User: The target is dCTP deaminase, with this sequence: MILSDADILRRLEQGDLVVEPLDDPDIQIQPASVDLRLGHEFLEFQHANIPCIHPNSEDEVSDYVEETVIEEGGEFILHPGDFVLGTTHERVAIPDDLIAHVEGRSSLGRLAIVVHATAGLCDPGYEGQITLELSNLGTAPVALTPGMRISQLTFTELKTPADRPYGAERGSKYQGQSGPQASKIQGDREFGGDQ

The starting design is an 81-residue minibinder: GPYDPESPQARMLRRMKQIIEIVAAVAAKTATPKERAMLAELRRLADEADRKLRAGDRNGFSETFNEIFHLLLAFLRDRKQ

Modelled complex:
């Protein structure tokens, strides 16, 4: 039911399960999971949780919300109380016979760092990076390094492949080419129904 | 399952909506037509994400939230020019 490291590697080799780039598979592939790495782009609300808003002043948007891009080898400082969004470094694609859970890491929890994913459960057909909320519930700032392992995926096999995986008939990007759907393999065949 | 307004996803969306409104208020006097269109799109996407979350569409919510994240980044980059 839950995929082992051998199962994960087989599915990655088949190409229907995608976790890329997988820069350090010897480290990232664990006995029953794949560790995901923190990306380089952050969206943060400036140092106070909610700054005082002065709508009639000469304030700039950057006084309240800022993009921060951390270069390779640099650190992002996560301050207590800040609202910060980041992404996983990896993009994922979940085939129609798997469901994935996105889970935090206990070592970060012990530092009072809470990581929440926008997609805590990735249904069959999910594709993309995962947006992460990063929170520091402690009393001291904590340095995060892009490329560090920030979360993990576990994969559960469905009894039968999903007939209506995410992105087939449910996505707004389909043009109405969809007929009755069997299973869908993303980007493989005709758009809609028979993918 | 049923909609949970105290879920991490619901909380993230409420905070993002708050950020969008702060940004809109601060930028109101200086926003270009392009930037006003981006703000309108951010609001539309936030409403779409809310509908998806309430409908139990977890992957759709995440996809739409990712669009909000990247559009807000694009807006901030445009403001720097």
């Amino acid at each position: 039911m839950i995929l082992s490291d051998a199962d994960i590697l087989r599915r990655l080799e088949q190409g229907d399960l995608v976790v890329e780039p997988l820069d350090d598979p010897d480290i990232q592939i664990q006995p029953a999971s794949v560790d995901l790495r923190l990306g380089h782009e952050f969206l943060e609300f400036q140092h106070a949780n909610i700054p005082c808003i002065h709508p009639n002043s000469e304030d700039e948007v950057s006084d309240y919300v800022e993009e921060t891009v951390i270069e390779e080898g640099g650190e992002f400082i996560l301050h207590p109380g800040d609202f910060v969004l980041g992404t996983t470094h990896e993009r994922v694609a979940i085939p129609d016979d798997l469901i994935a859970h996105v889970e935090g890491r206990s070592s970060l929890g012990r530092l009072a760092i809470v990581v929440h994913a926008t997609a805590g459960l990735c249904d069959p057909g999910y594709e993309g990076q995962i947006t992460l909320e990063l929170s520091n519930l402690g009393t001291a700032p904590v340095a995060l390094t892009p490329g560090m392992r920030i979360s993990q995926l576990t994969f559960t096999e469905l009894k039968t492949p999903a007939d209506r995986p995410y992105g087939a008939e449910r996505g707004s990007k389909y043009q109405g080419q969809s007929g009755p759907q069997a299973s869908k393999i993303q980007g493989d065949r005709e758009f809609g129904g028979d993918q | 399952g049923p909609y949970d307004p105290e879920s991490p996803q619901a909380r993230m969306l409420r905070r993002m909506k708050q950020i969008i409104e702060i940004v809109a208020a601060v930028a109101a006097k200086t926003a270009t037509p392009k930037e006003r269109a981006m703000l309108a799109e951010l609001r539309r996407l936030a409403d779409e994400a809310d509908r998806k979350l309430r409908a139990g569409d977890r992957n759709g919510f995440s996809e739409t939230f990712n669009e909000i994240f990247h559009l807000l980044l694009a807006f901030l980059r445009d403001r720097k020019q």

Where does it sit?

Reply: Its first and third helices lie across target strands, loops and a short helical stretch. Binder Ile19, Ile22, Val23 and Val26 cover a patch including target Phe45, Val61 and Tyr64, while binder Phe65, Phe69 and Leu72 cover target Leu43 and Leu85. Polar residues of helix 3 reach target Asp123, Tyr126 and Tyr166 at one end and a group of glutamates at the other. Every structure and binding effect here is a computed prediction, not a measurement.

User: Does the mutant with binder substitutions Asn59→Tyr and Arg79→Phe represent an improvement in binding?

Reply: No, it is a predicted regression. Early in helix 3, Tyr59 still touches target Tyr126 and Tyr166 but lacks asparagine's hydrogen bond to the target Asp123 backbone. At the far end, Phe79 trades a salt bridge with target Glu60 for contact with target Val61. Either loss could be responsible.

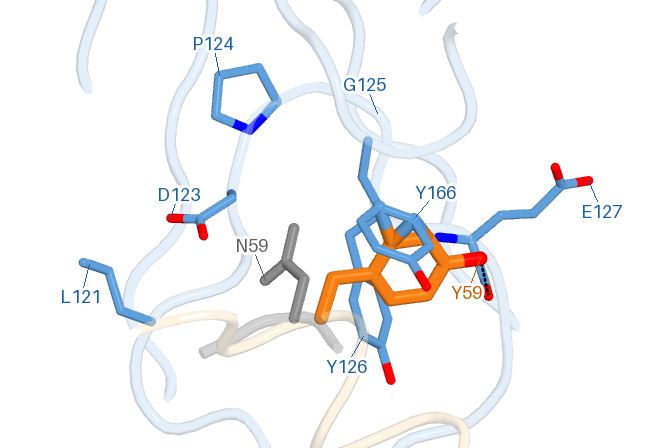
Asn59→Tyr is shown near target Asp123, Tyr126 and Tyr166, with the old side chain gray, the new one orange and target residues blue. Only one of the repeated predictions is pictured each time, with dashes for its possible hydrogen bonds; the text counts only contacts that most of the models share.

User: Does Leu76→Tyr weaken binding?

Reply: Yes, it is predicted to. Late in helix 3, leucine rests against target Val65 and Glu66. Tyrosine also reaches target Ser62 and Glu67, but binder Asn66 loses its hydrogen bond to the target Gln129 backbone. The larger ring may disturb how the helix sits.

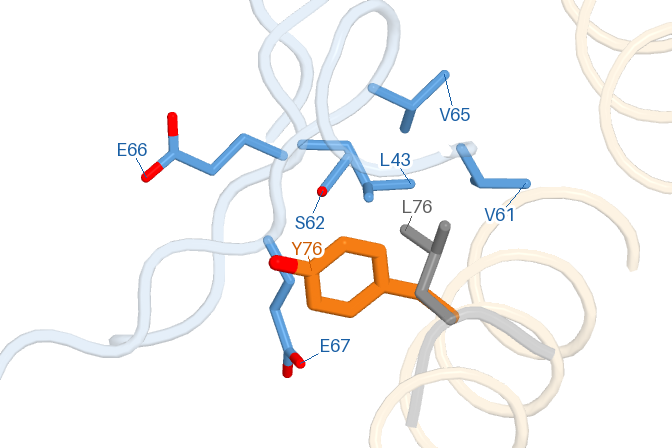
Leu76→Tyr is shown with target Ser62, Val65, Glu66 and Glu67.

User: Does Glu63→Trp confer improved recognition of the target?

Reply: No, predicted recognition is essentially unaffected. This helix 3 glutamate touches target Tyr166 and hydrogen-bonds to it. Tryptophan keeps only the contact, and binder Asn66 again loses its bond to target Gln129. That loss alone therefore seems insufficient to explain the previous mutant.

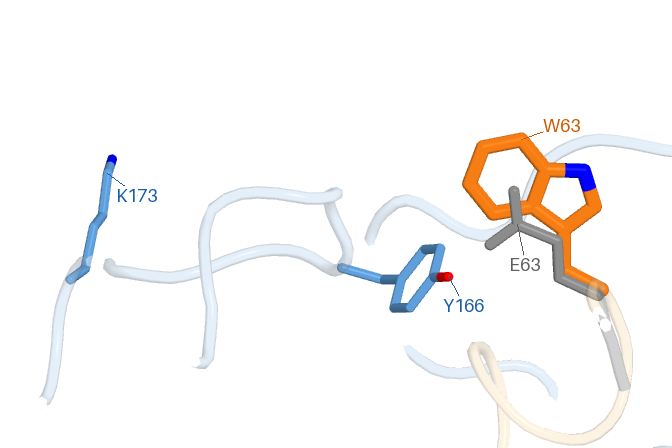
Glu63→Trp appears beside target Tyr166 and Lys173.

User: Is Arg15→Ser a gain-of-affinity substitution?

Reply: No, modelled affinity is about the same. In helix 1, serine keeps arginine's contact with target Phe83 but gives up the salt bridge to target Glu133. That bridge may be dispensable, or offset by new hydrogen bonds elsewhere to target Leu121 and Tyr166.

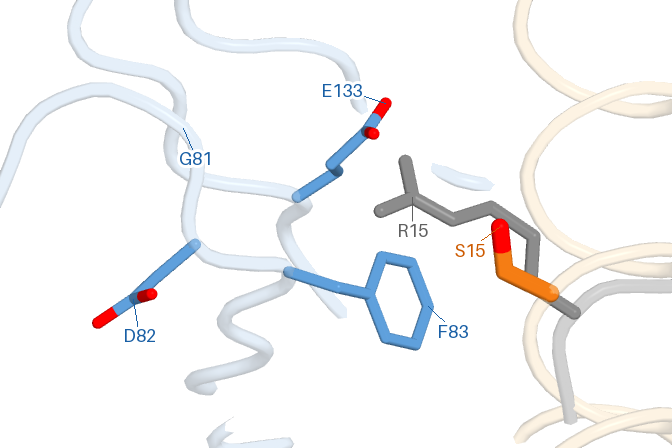
Arg15→Ser is drawn with target Phe83 and Glu133.

User: Does the Lys29→Arg mutant improve binding?

Reply: No, predicted binding is neither better nor worse. This loop lysine only grazes target Asn56, and arginine, with the same charge, merely brushes target Asn56 and Ser57.

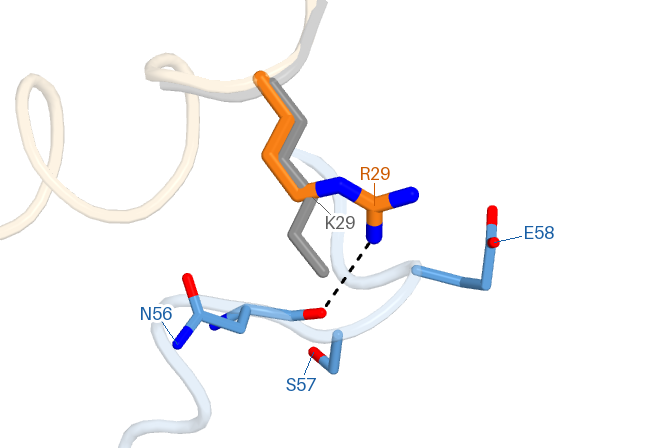
Lys29→Arg is shown near target Asn56, Ser57 and Glu58.

User: Do Val26→Ile and Asn59→Ile together weaken binding?

Reply: Yes, in the prediction they do. Ile26 in helix 1 meets the same target residues as valine. Ile59, however, loses the hydrogen bond to the target Asp123 backbone and the contacts with target Tyr126 and Tyr166. Binder Gln9 and Met12 also lose contacts around target residues 116 to 118. Position 59 looks the likelier cause, though the pair does not isolate it.

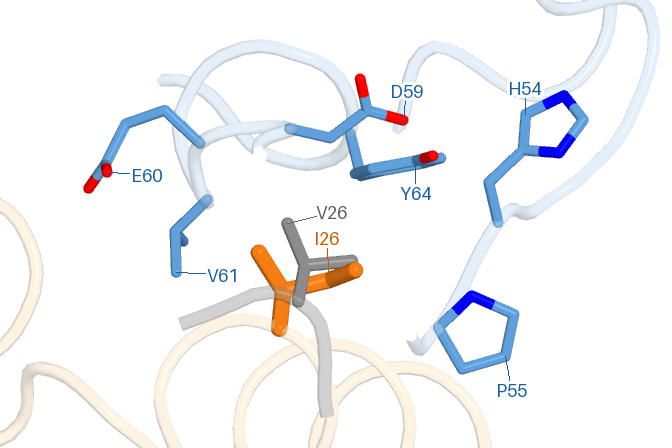
Val26→Ile is shown among target Asp59, Glu60, Val61 and Tyr64.

User: Does Arg11→Ala with Asn59→Phe confer better recognition?

Reply: No, computed recognition worsens, and the binder shifts on the target. Neither arginine nor alanine at position 11 in helix 1 makes a lasting contact here. Phe59 touches target Leu121 and Asp123, but loses the backbone hydrogen bond and leaves both target tyrosines, while binder Gln9 and Met12 again lose contacts. This suggests that a bulky nonpolar group replaces Asn59 poorly, although Ala11 may contribute.

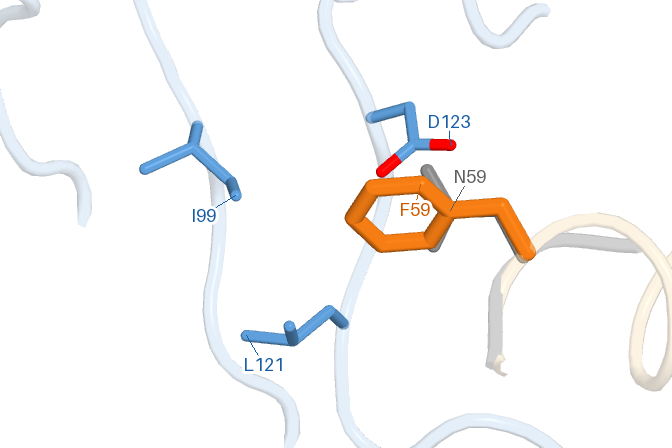
Asn59→Phe is shown near target Leu121 and Asp123, with the parent overlaid on the mutant's pose.

User: Is Glu63→Asp a gain-of-affinity substitution?

Reply: No, expected affinity is roughly unchanged. The shorter acid still touches target Tyr166 and hydrogen-bonds to it. Binder Asn59 gains hydrogen bonds to target Leu121 and Asp123 while binder Ser62 loses its bond to target Tyr126, changes that may cancel.

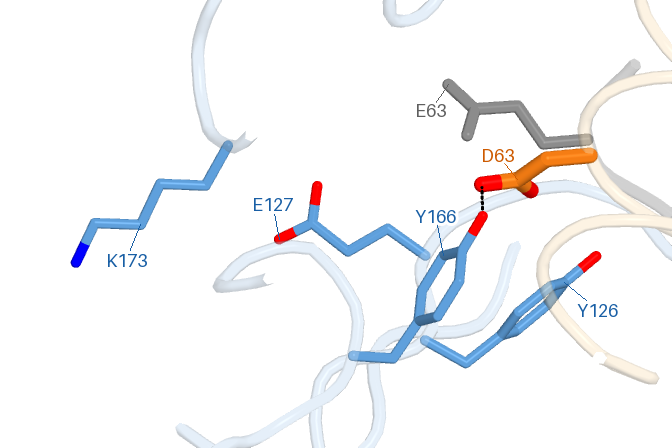
Glu63→Asp appears with target Tyr126, Glu127 and Tyr166.

User: Does the Leu72→Arg mutant represent an improvement?

Reply: No, it is a large predicted regression. Leu72 in helix 3 lies against target Leu43. The mutant cannot be placed reliably on the target, so its contacts are unknown. A plausible cause is the cost of pushing a charged group into a hydrophobic patch.

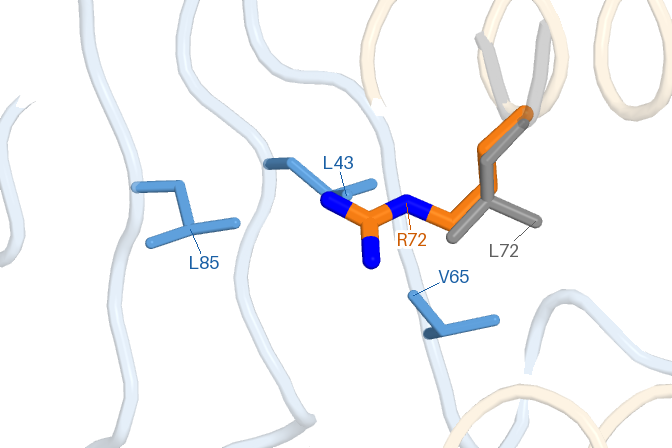
Leu72→Arg is shown near target Leu43, Val65 and Leu85, with the mutant overlaid on the parent's pose.

User: Does Asn66→Thr weaken binding?

Reply: No, it strengthens predicted binding, and this mutant becomes the parent sequence. Midway along helix 3, threonine keeps the hydrogen bond to target Thr131 and drops the one to the target Gln129 backbone. Nearby, the binder Gly60 backbone bonds to target Tyr166, and binder Glu63 gains contacts with target Tyr126 and Glu127, although binder Arg79 loses its salt bridge. The compact side chain may let this part of the helix settle better.

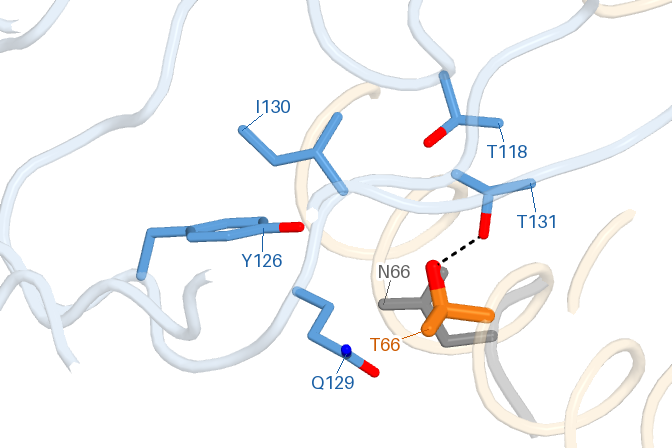
Asn66→Thr is drawn with target Thr118, Gln129 and Thr131.

User: On that parent, do Leu73→Phe and Arg77→Leu improve recognition?

Reply: No, modelled recognition is far worse, and the binder sits in a different pose. In the parent's helix 3, Leu73 touches target Glu41, Leu43 and Glu67, and Arg77 forms salt bridges with both glutamates. Phe73 instead meets target Glu44, Phe83 and Leu85, and Leu77 meets target Leu43, Gln181 and Ala182. Added bulk, lost charge pairing or both may undo the original fit.

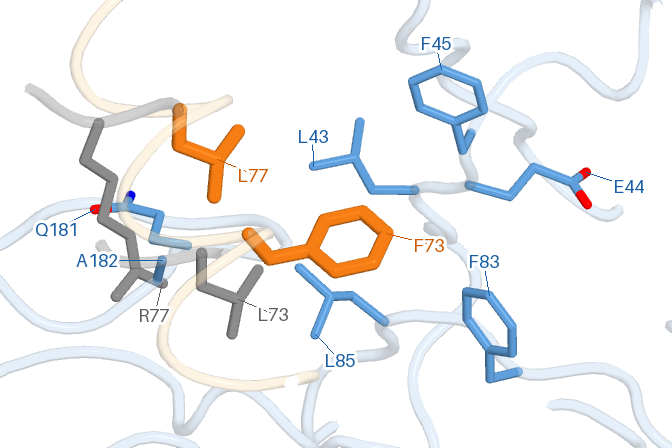
Leu73→Phe and Arg77→Leu are shown near target Leu43, Phe83, Leu85 and Gln181, with the parent overlaid on the mutant's pose.

User: Does Glu63→Asp with His70→Gln bring a gain in affinity?

Reply: No, predicted affinity stays about level. Asp63 keeps the salt bridge to target Arg170 that glutamate makes in this parent, and exchanges contacts with target Tyr126 and Glu127 for a hydrogen bond to target Tyr166. Further along helix 3, Gln70 loses histidine's hydrogen bond to target Gln129 and only skims target Thr87. The return of binder Arg79's salt bridge may help compensate.

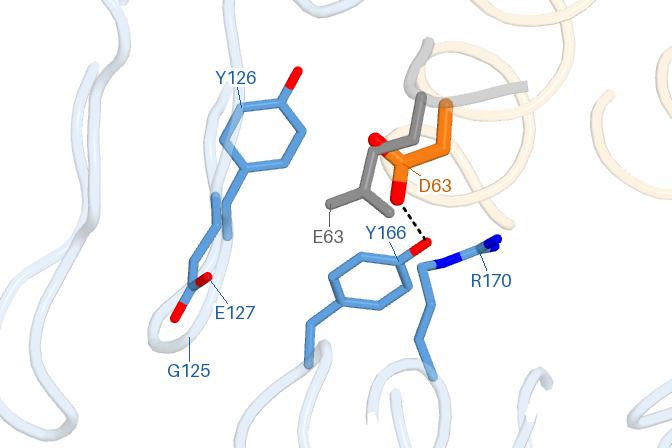
Glu63→Asp is shown with target Tyr126, Tyr166 and Arg170.

User: Does the mutant with His70→Tyr and Leu76→Val represent an improvement?

Reply: Yes, a predicted improvement, and both substitutions join Thr66 in the parent sequence. Tyr70 keeps the hydrogen bond to target Gln129, adds one to target Thr87 and lies against both. Val76 retains target Val65 and Glu67 but leaves target Glu66. Binder Arg11 and Arg15 also gain salt bridges to target Glu133. Tyrosine's longer reach is an appealing explanation, but neither substitution is tested alone.

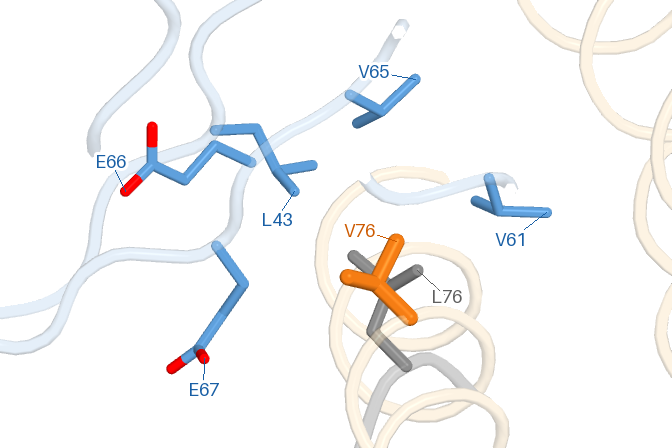
Leu76→Val appears beside target Val65, Glu66 and Glu67.

User: Do Asn59→Ser and Leu73→Pro weaken binding?

Reply: Yes, they are expected to. Ser59 preserves asparagine's contacts and adds a hydrogen bond to target Asp123. Pro73 loses contact with target Glu41, binder Tyr70 loses its bond to target Thr87, and binder Arg11 lets go of target His116 and Glu133. Proline cannot donate a backbone hydrogen bond and may distort helix 3, though serine is not cleared.

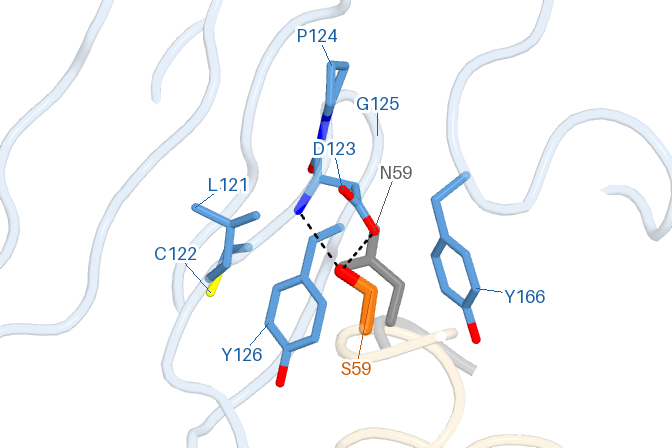
Asn59→Ser is drawn with target Asp123, Tyr126 and Tyr166.

User: Does Glu41→Ser in the binder confer improved recognition?

Reply: No, computed recognition is much the same. This position is in helix 2, and neither side chain makes a persistent contact with the target.

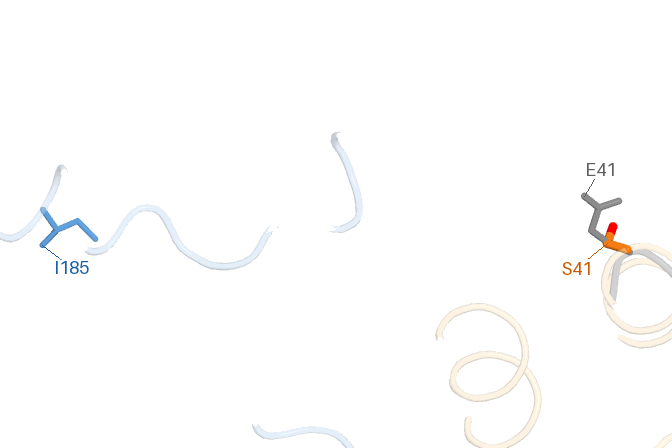
Binder Glu41→Ser is shown with target Ile185.

User: Is Glu63→Met a gain-of-affinity substitution?

Reply: Yes, predicted affinity improves, and Met63 enters the parent sequence. Glutamate touches target Tyr166 and pairs with target Arg170. Methionine gives up that salt bridge and nestles among target Tyr126, Tyr166 and Tyr174, while binder Asn59 gains a hydrogen bond to the target Pro124 backbone. A flexible nonpolar chain seems to suit these rings. Tryptophan brings no gain in the starting design, so shape may matter as well as hydrophobicity.

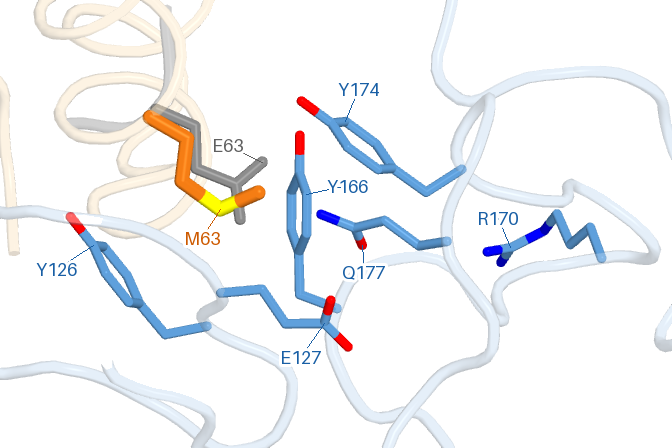
Glu63→Met is shown among target Tyr126, Tyr166, Arg170 and Tyr174.

User: Does the Leu73→Val mutant bind any better?

Reply: No, it is predicted to be neither better nor worse. Valine keeps leucine's contact with target Leu43 but loses target Glu41 and Glu67, while binder Phe69 picks up target Glu41. The hydrophobic contact may be enough, provided the helix stays intact.

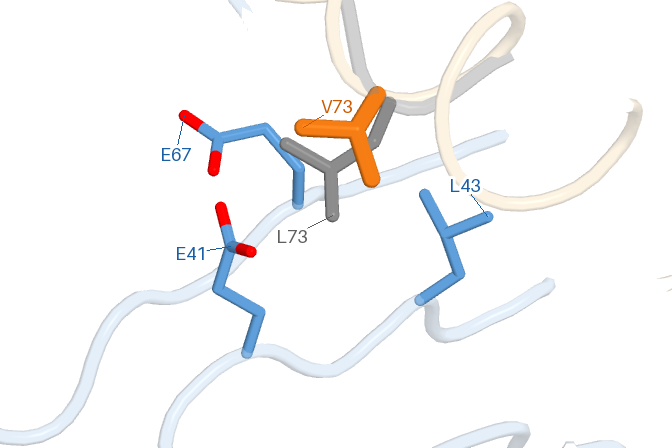
Leu73→Val appears with target Glu41, Leu43 and Glu67.

User: Do Gln9→Thr and Ser62→Thr weaken binding?

Reply: Yes, modelled binding weakens. In helix 1, Thr9 replaces glutamine's hydrogen bond to the target Ala117 backbone with bonds to target His116 and the target Thr118 backbone. In helix 3, Thr62 still bonds to target Thr118, but loses serine's bond to target Tyr126 and its close fit against target Thr118 and Ala119. The added methyl may crowd this spot, though either substitution could be the cause.

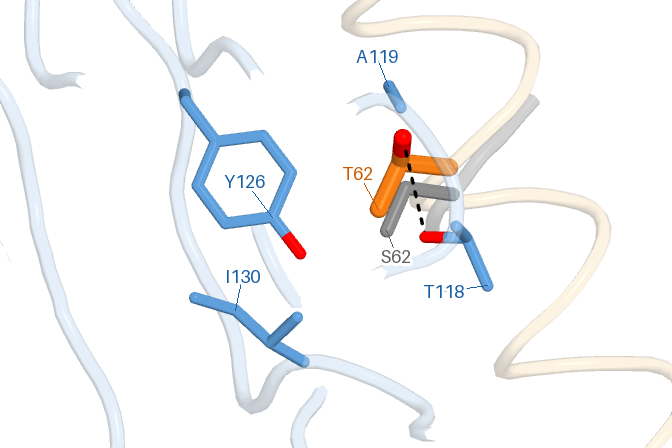
Binder Ser62→Thr is drawn with target Thr118, Ala119 and Tyr126.

User: Which design comes out best overall?

Reply: The one carrying Glu63→Met, Asn66→Thr, His70→Tyr and Leu76→Val. Its predicted binding is far better than the starting design's, and its interface is modelled with confidence.

Its sequence is: GPYDPESPQARMLRRMKQIIEIVAAVAAKTATPKERAMLAELRRLADEADRKLRAGDRNGFSMTFTEIFYLLLAFVRDRKQ

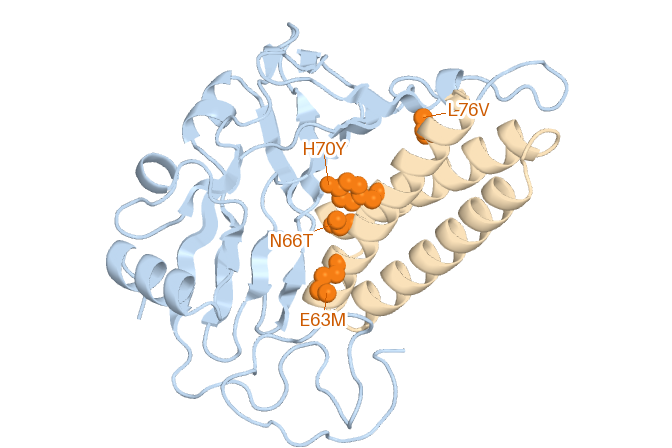
The whole final complex is shown with the target pale blue, the binder pale orange and the side chains that differ from the start as orange spheres.

User: What does this target want from a binder?

Reply: The predictions favor a hydrophobic center. Binder Phe65, Phe69, Leu72 and Leu73 cover the strands around target Leu43 and Leu85, with valine tolerated at 73, while binder Ile19, Ile22, Val23 and Val26 cover the neighboring patch.

Along helix 3, they favor small hydrogen-bonding residues, Asn59, Ser62 and Thr66, facing target Asp123, Tyr126 and Thr131, and a flexible methionine at 63 among the target's tyrosines. Binder Tyr70 and Val76 are favored as a pair. At the helix's end, the positive charges of Arg77, Arg79 and Lys80 complement the target's glutamates.

They disfavor arginine at binder position 72 and tyrosine at 76. With less certainty, because the evidence comes from paired substitutions, they also argue against aromatic or branched nonpolar residues at 59, proline or phenylalanine at 73, removing the charge at 77, and threonines at 9 and 62 together.